Substitutions in a nanobody modelled against a YqcC-like protein

A lone arginine supplied the only charged side chain in an otherwise largely hydrophobic site, formed by helices and loops of a YqcC-like domain-containing protein from Enterobacterales. A nanobody against this target was varied by script, each variant being made from, and compared with, the best design so far. All structures and binding outcomes were predicted computationally, and none was measured.

Target sequence: MTPLLLQRLEQLETLLRDHHHWQETPPSASALASSQPFCLDTLEPLEWLQWVLIPRMRALIAAQQPLPQNFAIAPYFEVALTAATPGHAPILHSLTQLDALFMDDPA

Starting nanobody: QVQLVETGGGLVQPGGSLRLSCTASGFISDDDYMNWVRQAPGKGLEWLSRIDVDDGDTKYADSVKGRFTISRDNAKNTLYLQMNSLQPDDTAVYFCARAEYDEEIKQPLIYSWGQGTQVTVSS

Co-folded model of the target and the binder:
């Protein structure tokens, strides 16, 4: 799980960089503290990935903390991303692969 | 698994009203939040409102505050959005969504989405 999860996070970061979504300047602290799902009111979908999801998952792994049990985020991005978004298809595919790590116990 | 189905969309003139319904087929926990989210043509998602299933507490986006009212009928397992004073920029597909708080990510996340219902505001 953990090595494959790290690999999926690295793949996602690479896609965000290659398609020019990776930002240098973080959002404000108040934007990151949104109480709405996915920070929908303050962050763009791909900003949420870069500034909330990826660092939080990496921190959980590094601290050997529990990982989410019923994690599935690809459905949000299927709705939130448009065909005009650079890298739409490979990013969504990568998110589906990430979600698959959190499905029922592997054989 | 919860399945969500929205109804009540349609064509309405500016200044008009519509009431959207969302029927859930499955269990809705008292720990859940039910949400309305919309997507205008060619735009991203916009969160509109949520209601806490447990205590009925509501929150609204500034863009709809005072015009839209979220409510829920627990006996019918149905979520409502009353939309008044509709304007052309309210034209969108409206989604019902069930959010759960994820303790590890420390955010509410939406795992269940309806198919959406079209609302068109045009003269």

Residues were numbered sequentially along each chain. In the starting model, the binder's CDR3 loop ran across target P37, F38, W48, R56 and the loop from L67 to A72. Binder framework residues L45, F95 and W113 covered the target helix from P75 to A80, while binder W47 lay against target Q36 and L40.

The first variant combined D54G, at a CDR2 position without lasting target contact, and E104Y, where the glutamate touched target L67 and P68 and hydrogen-bonded through its backbone to R56. Predicted affinity increased, and both substitutions were carried forward. The tyrosine preserved those contacts and also reached target P66. A ring plausibly suited this nonpolar loop better than a carboxylate, although its effect was not separated from that of D54G.

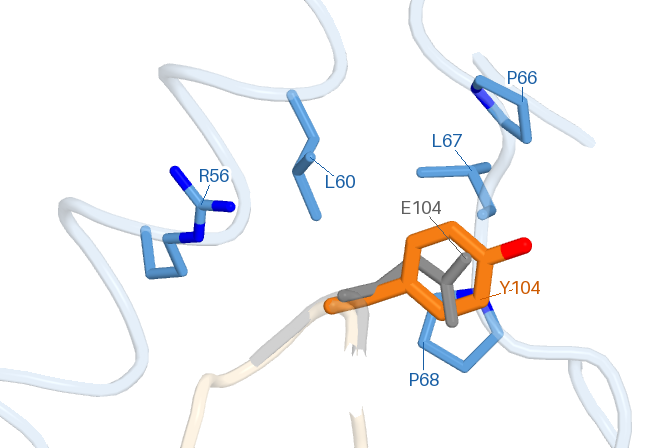
Binder substitution E104Y, with the old side chain in gray, the new one in orange and target R56, P66, L67 and P68 in blue. Here and below, any dashes link polar atoms that lie close in one sampled model; some don't hold up in repeat predictions, and the text doesn't count them.

K106W and Q107I replaced a lysine lying against the like-charged target R56 and a glutamine hydrogen-bonded to target W48. Predicted binding was greatly reduced. The tryptophan only grazed target R56, and the isoleucine met target V52 instead of W48. Removing the like charge apparently did not compensate for the lost hydrogen bond and looser CDR3 packing nearby.

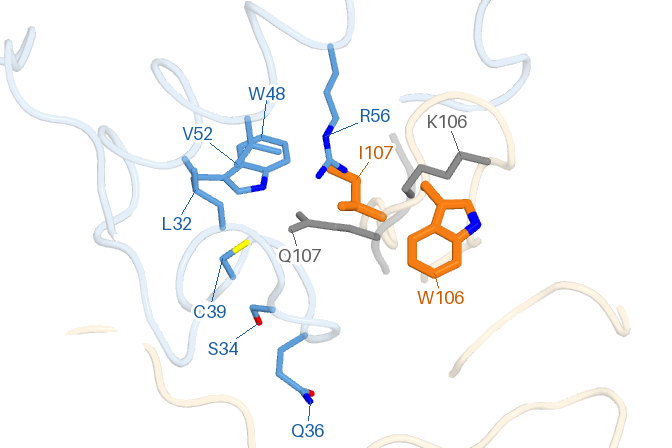
K106W and Q107I with target W48, V52 and R56.

L109I and Y111S altered a leucine resting on target F38, W48 and F71, and a tyrosine that lay on target F71 and A72 and hydrogen-bonded to the N70 backbone. This variant was a poorer predicted binder. The isoleucine no longer reached target W48, and the serine made no lasting contact, so either could have contributed.

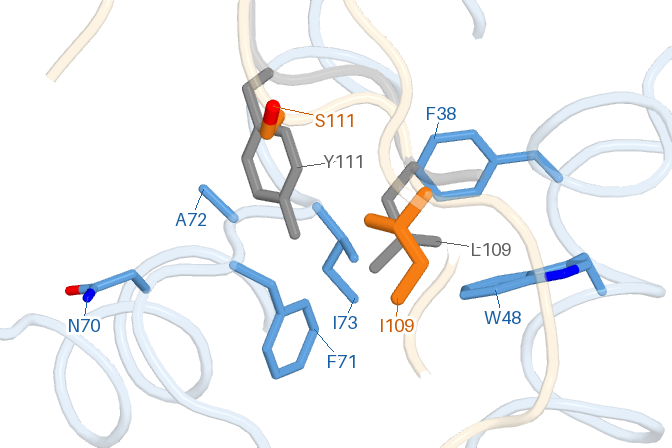
L109I and Y111S with target F38, W48, N70, F71 and A72.

P108V changed a proline that sat against target P37. The modelled interface improved, and the substitution was retained. Valine kept that contact and added a backbone-to-backbone hydrogen bond with target F38, while binder L109 reached target I73. Releasing the proline's constraint may have helped the backbones align, although the preceding variant had formed this bond with proline still present.

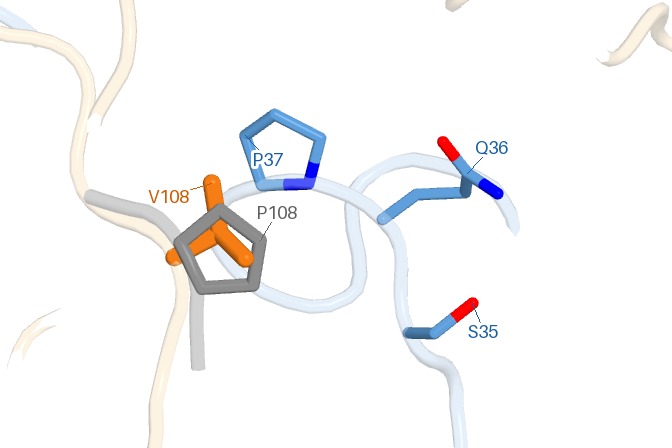
P108V beside target S35, Q36 and P37.

A99I was paired with Y111S. The alanine had only brushed target P37, whereas the tyrosine held the target N70 backbone and touched A72. Predicted affinity decreased sharply. Isoleucine settled against target P37, but serine scarcely reached A72 and other CDR3 contacts loosened. The added packing seemingly could not replace what the tyrosine had supplied.

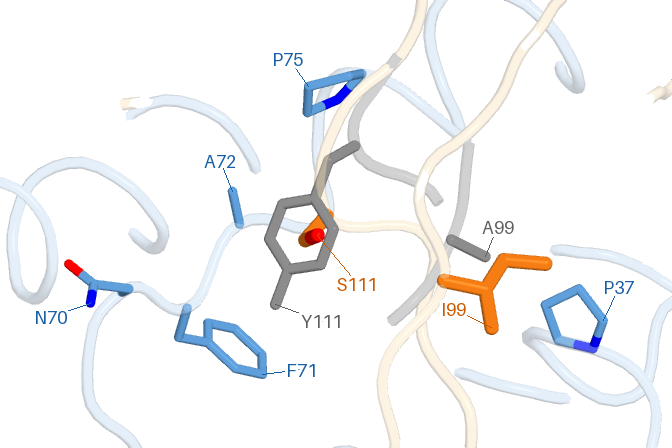
A99I and Y111S with target P37, N70, F71 and A72.

E100R and V108E replaced a glutamate with no persistent target contact and the valine adjoining target P37 and F38. Predicted binding was essentially unchanged, and neither was adopted. The arginine found no partner, while the new glutamate kept both the P37 contact and the F38 backbone bond. This suggested that binder position 108 depended more on its backbone than on a particular side chain.

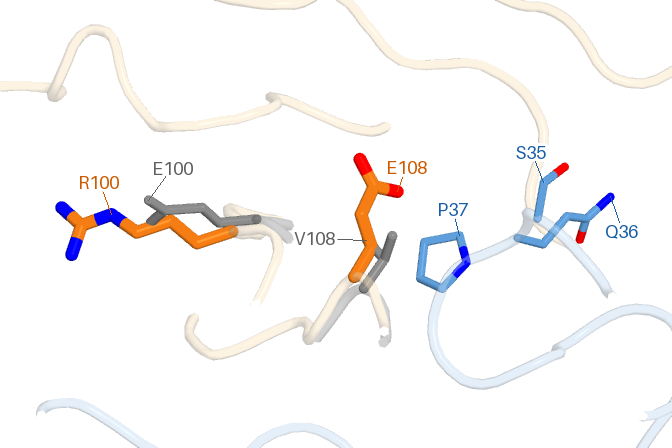
E100R and V108E, shown with target S35, Q36 and P37.

D102L and Y104H altered an aspartate touching target P68 and the tyrosine spanning target P66 to P68. The result was a better predicted binder and became the best design so far. Leucine stayed on target P68, and histidine on L67 and P68. Binder E100 gained a hydrogen bond to target N70, and binder Y111 packed against N70 and F71. Removing a carboxylate beside the target proline may have let CDR3 settle along this loop, but neither substitution was tested alone.

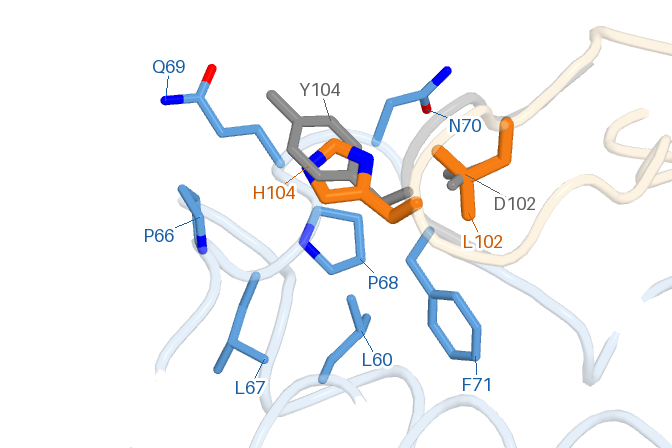
D102L and Y104H along target P66, L67, P68, N70 and F71.

Y111G removed the side chain that covered target N70, F71 and A72 and bonded to the N70 backbone. Predicted affinity decreased steeply. Glycine made only marginal contact with target A72, and binder E100, Q107 and L109 each lost an interaction. This single substitution indicated that the tyrosine mattered in itself, probably both gripping the target loop and bracing CDR3.

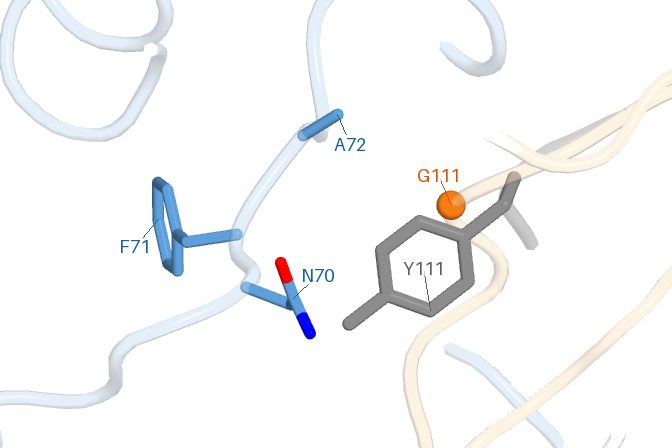
Y111G beside target N70, F71 and A72.

L102D and V108I changed the leucine on target P68 and the valine on target P37. The modelled interface deteriorated. Both new residues kept their predecessors' contacts, but the bond from binder E100 to target N70 disappeared. An aspartate may have disturbed the nearby, like-charged E100, though a cost from the larger isoleucine could not be excluded.

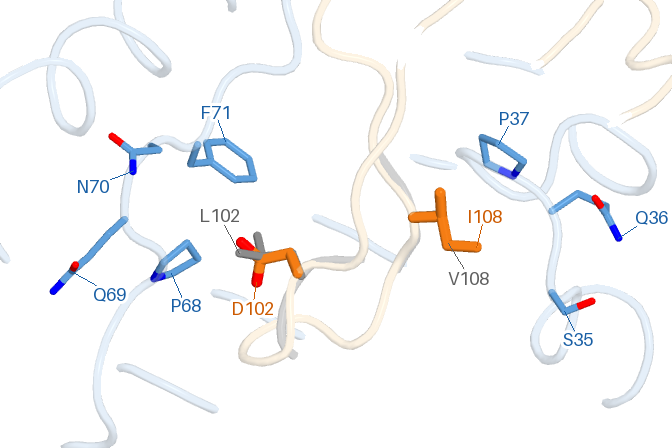
L102D and V108I with target Q36, P37, P68 and N70.

K106G, at a lysine whose backbone bonded to target R56, was combined with Y111S, at the tyrosine lying along target N70 to A72. The variant was a much poorer predicted binder. Glycine preserved the backbone bond, whereas serine lost hold of the target. Loss of the tyrosine was the likelier cause, given Y111G, although the flexibility of glycine may have added to it.

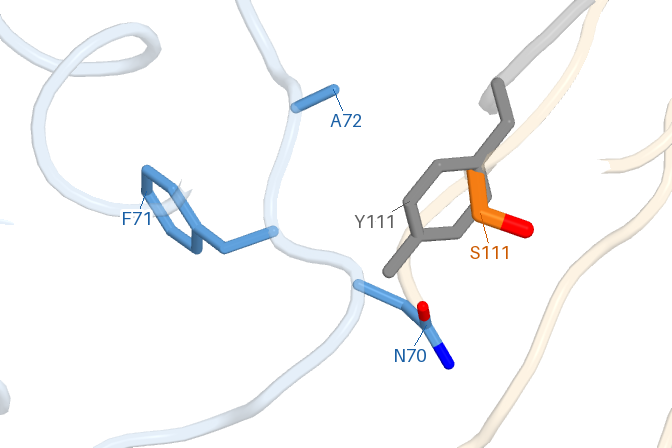
Y111S beside target N70, F71 and A72.

K59Q and L102N replaced a CDR2 lysine at the fringe of target S35 and Q36, and the leucine on target P68. Predicted affinity stayed about the same, and the variant was not kept. Glutamine hydrogen-bonded to target Q36, while asparagine only skimmed P68, N70 and F71. Either a gain offset a loss, or binder position 102 needed to be uncharged more than it needed to be hydrophobic.

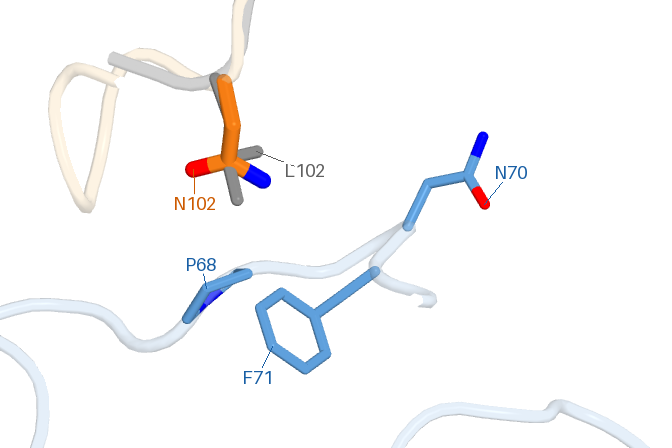
L102N beside target P68, N70 and F71.

L109I was then made alone, at the leucine nestled among target F38, W48, F71 and I73. Predicted binding was reduced. Isoleucine touched the same residues, but contacts elsewhere were lost, including the bond from binder Y111 to the target N70 backbone. Branching closer to the backbone may have fitted this aromatic pocket less well and displaced neighboring residues.

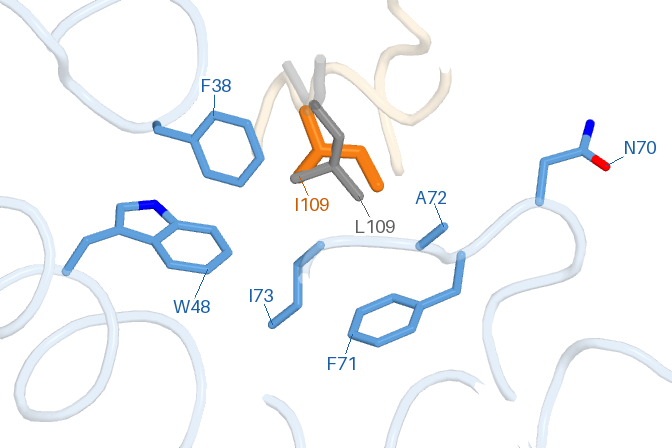
L109I among target F38, W48, F71 and I73.

I105H replaced an isoleucine that leaned on target R56 and bonded to it through the backbone. The modelled interface deteriorated markedly. Histidine made only glancing contact with target L60, and the nanobody shifted on the target. A polar ring was probably a poor replacement for an aliphatic side chain against this helix.

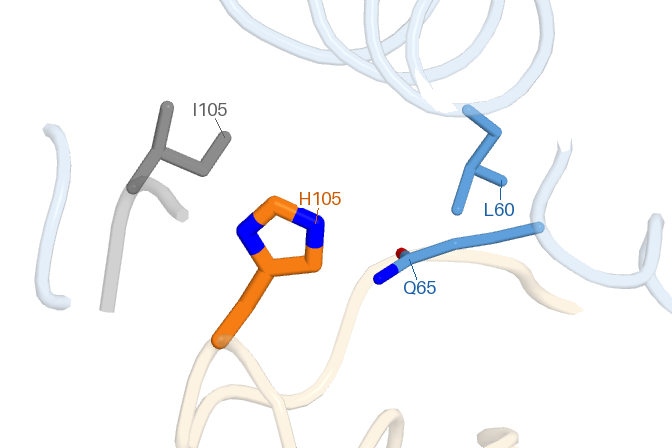
I105H with target L60 and Q65, the old binder superimposed on the new pose.

E100N and Y111N changed the glutamate bonded to target N70 and the tyrosine that covered N70 to A72. Predicted affinity decreased. Both asparagines hardly reached the target, and neither retained a hydrogen bond to N70. They were presumably too short, and an amide could not reproduce the broad face of the ring.

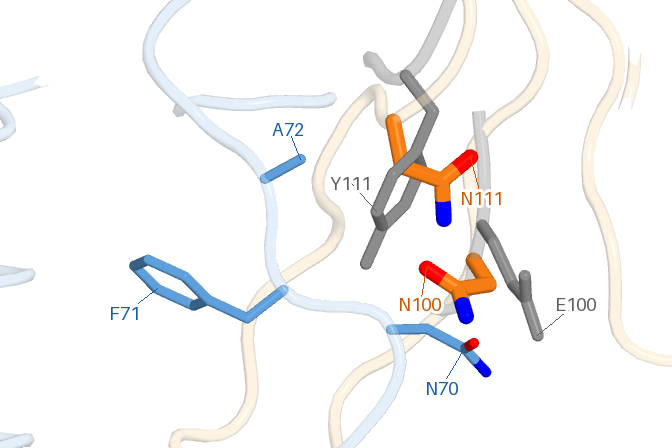
E100N and Y111N beside target N70, F71 and A72.

I105E and Q107N altered the isoleucine on target R56 and the glutamine that bonded to target W48 and touched V52. Predicted binding was severely reduced. The glutamate formed a salt bridge with target R56, but the asparagine had no stable contact and the binder moved. Pairing charges apparently could not make up for the packing and hydrogen bonds given up.

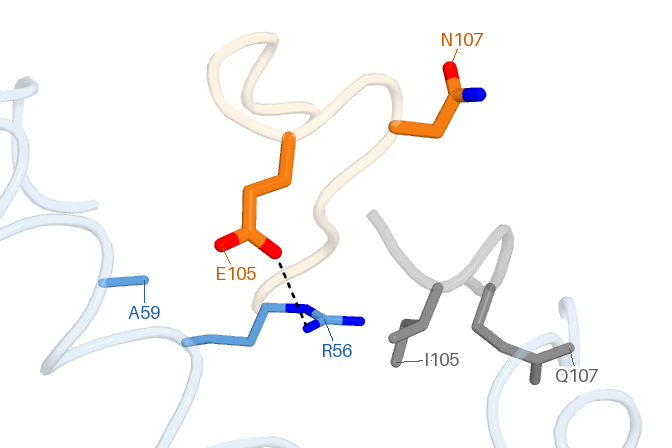
I105E and Q107N with target R56 and A59, the old binder superimposed on the new pose.

I105M and Y111F exchanged the same isoleucine on target R56 and the tyrosine bonded to the target N70 backbone. A large decrease in predicted affinity followed. Methionine kept the R56 contacts and reached target L53, while phenylalanine stayed on target F71 and A72 but lost N70. The missing hydroxyl offered a plausible explanation, although the more flexible methionine might also have been costly.

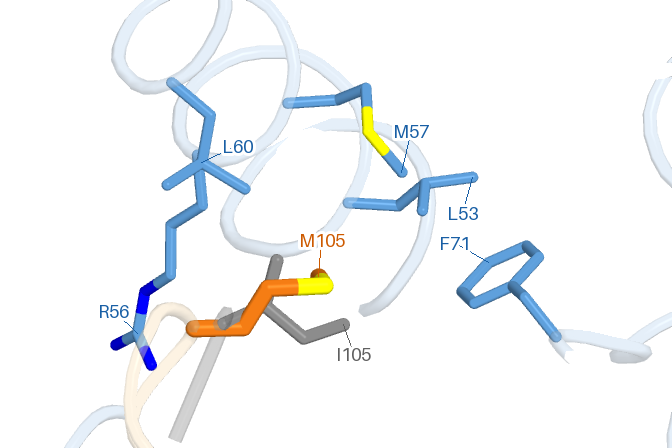
I105M among target L53, R56, M57 and L60.

Q107N and L109Y replaced the glutamine on target W48 and V52, and the leucine in the pocket of target F38, W48, F71 and I73. This was a far poorer predicted binder. Asparagine still bonded to target W48, but the new tyrosine lost W48 and I73, and binder Y111 came away from target N70 and F71. The ring was probably too bulky for the pocket, though shortening the glutamine may have contributed.

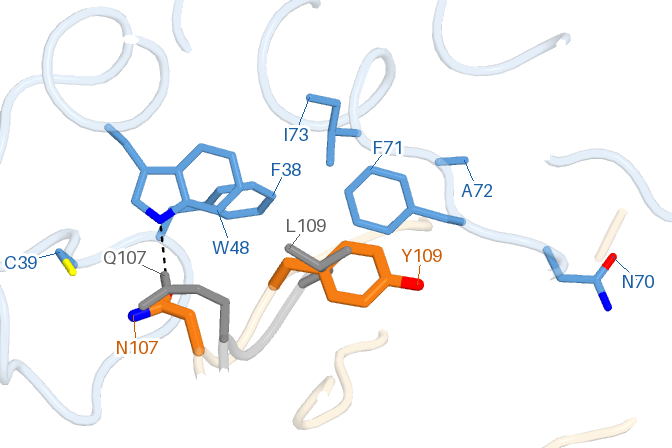
Q107N and L109Y with target F38, W48, F71 and I73.

R50S and H104F changed a CDR2 arginine in faint contact with target Q36 and the histidine on target L67 and P68. Predicted binding was strongly reduced. Serine had no lasting contact, while phenylalanine touched target M57, L60, P68 and F71, and binder E100, L102 and L109 each lost an interaction. The ring may have pulled CDR3 out of position as it reached toward the helix, but its effect was not separated from loss of the arginine.

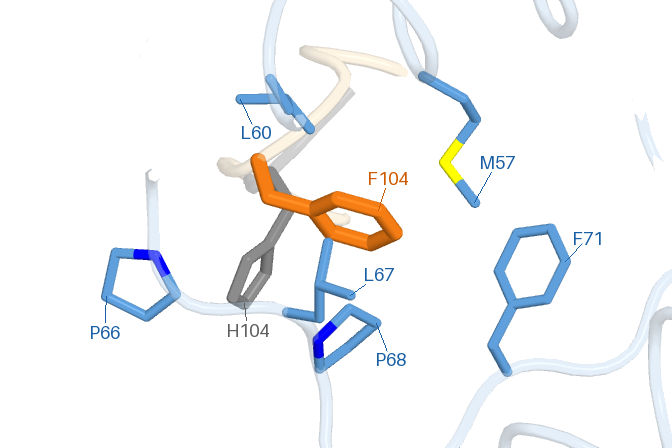
H104F among target M57, L60, P68 and F71.

The best design overall was the variant obtained with D102L and Y104H. It differed from the start by D54G, D102L, E104H and P108V, and was a far better predicted binder, with a confidently modelled interface.

Final nanobody: QVQLVETGGGLVQPGGSLRLSCTASGFISDDDYMNWVRQAPGKGLEWLSRIDVGDGDTKYADSVKGRFTISRDNAKNTLYLQMNSLQPDDTAVYFCARAEYLEHIKQVLIYSWGQGTQVTVSS

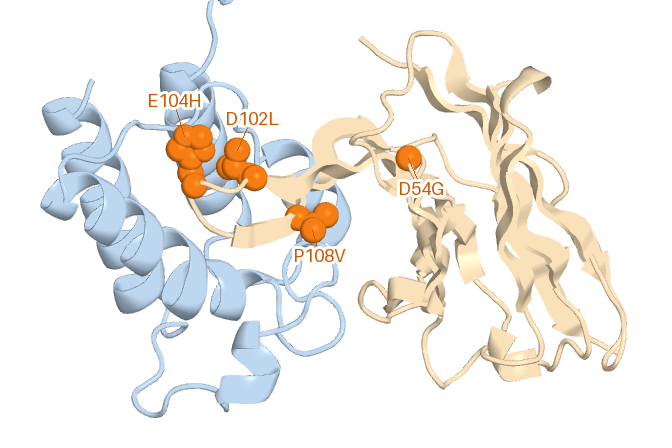
The final complex, with the target in pale blue, the binder in pale orange and side chains differing from the start as orange spheres.

The predictions favored an interface carried by binder I105, Q107, L109 and Y111. These supplied, respectively, an aliphatic side chain against target R56, a long amide reaching target W48, a leucine in the aromatic pocket, and a ring with a hydroxyl along target N70 to A72. Around this core, the favored binder had an uncharged residue at 102, histidine or tyrosine at 104, and a residue such as valine at 108 whose backbone paired with target F38. The preferences at 102, 104 and 107 rested only on paired substitutions. Binder I110 and framework L45, W47 and W113 contacted the target in both the starting and final designs but were never varied.

Changes expected to hurt included shrinking binder Y111, reshaping or enlarging L109, replacing Q107, and placing a polar or charged residue at 105. A new salt bridge or wider hydrophobic contact did not improve predicted binding when the existing CDR3 contacts were disturbed along with it.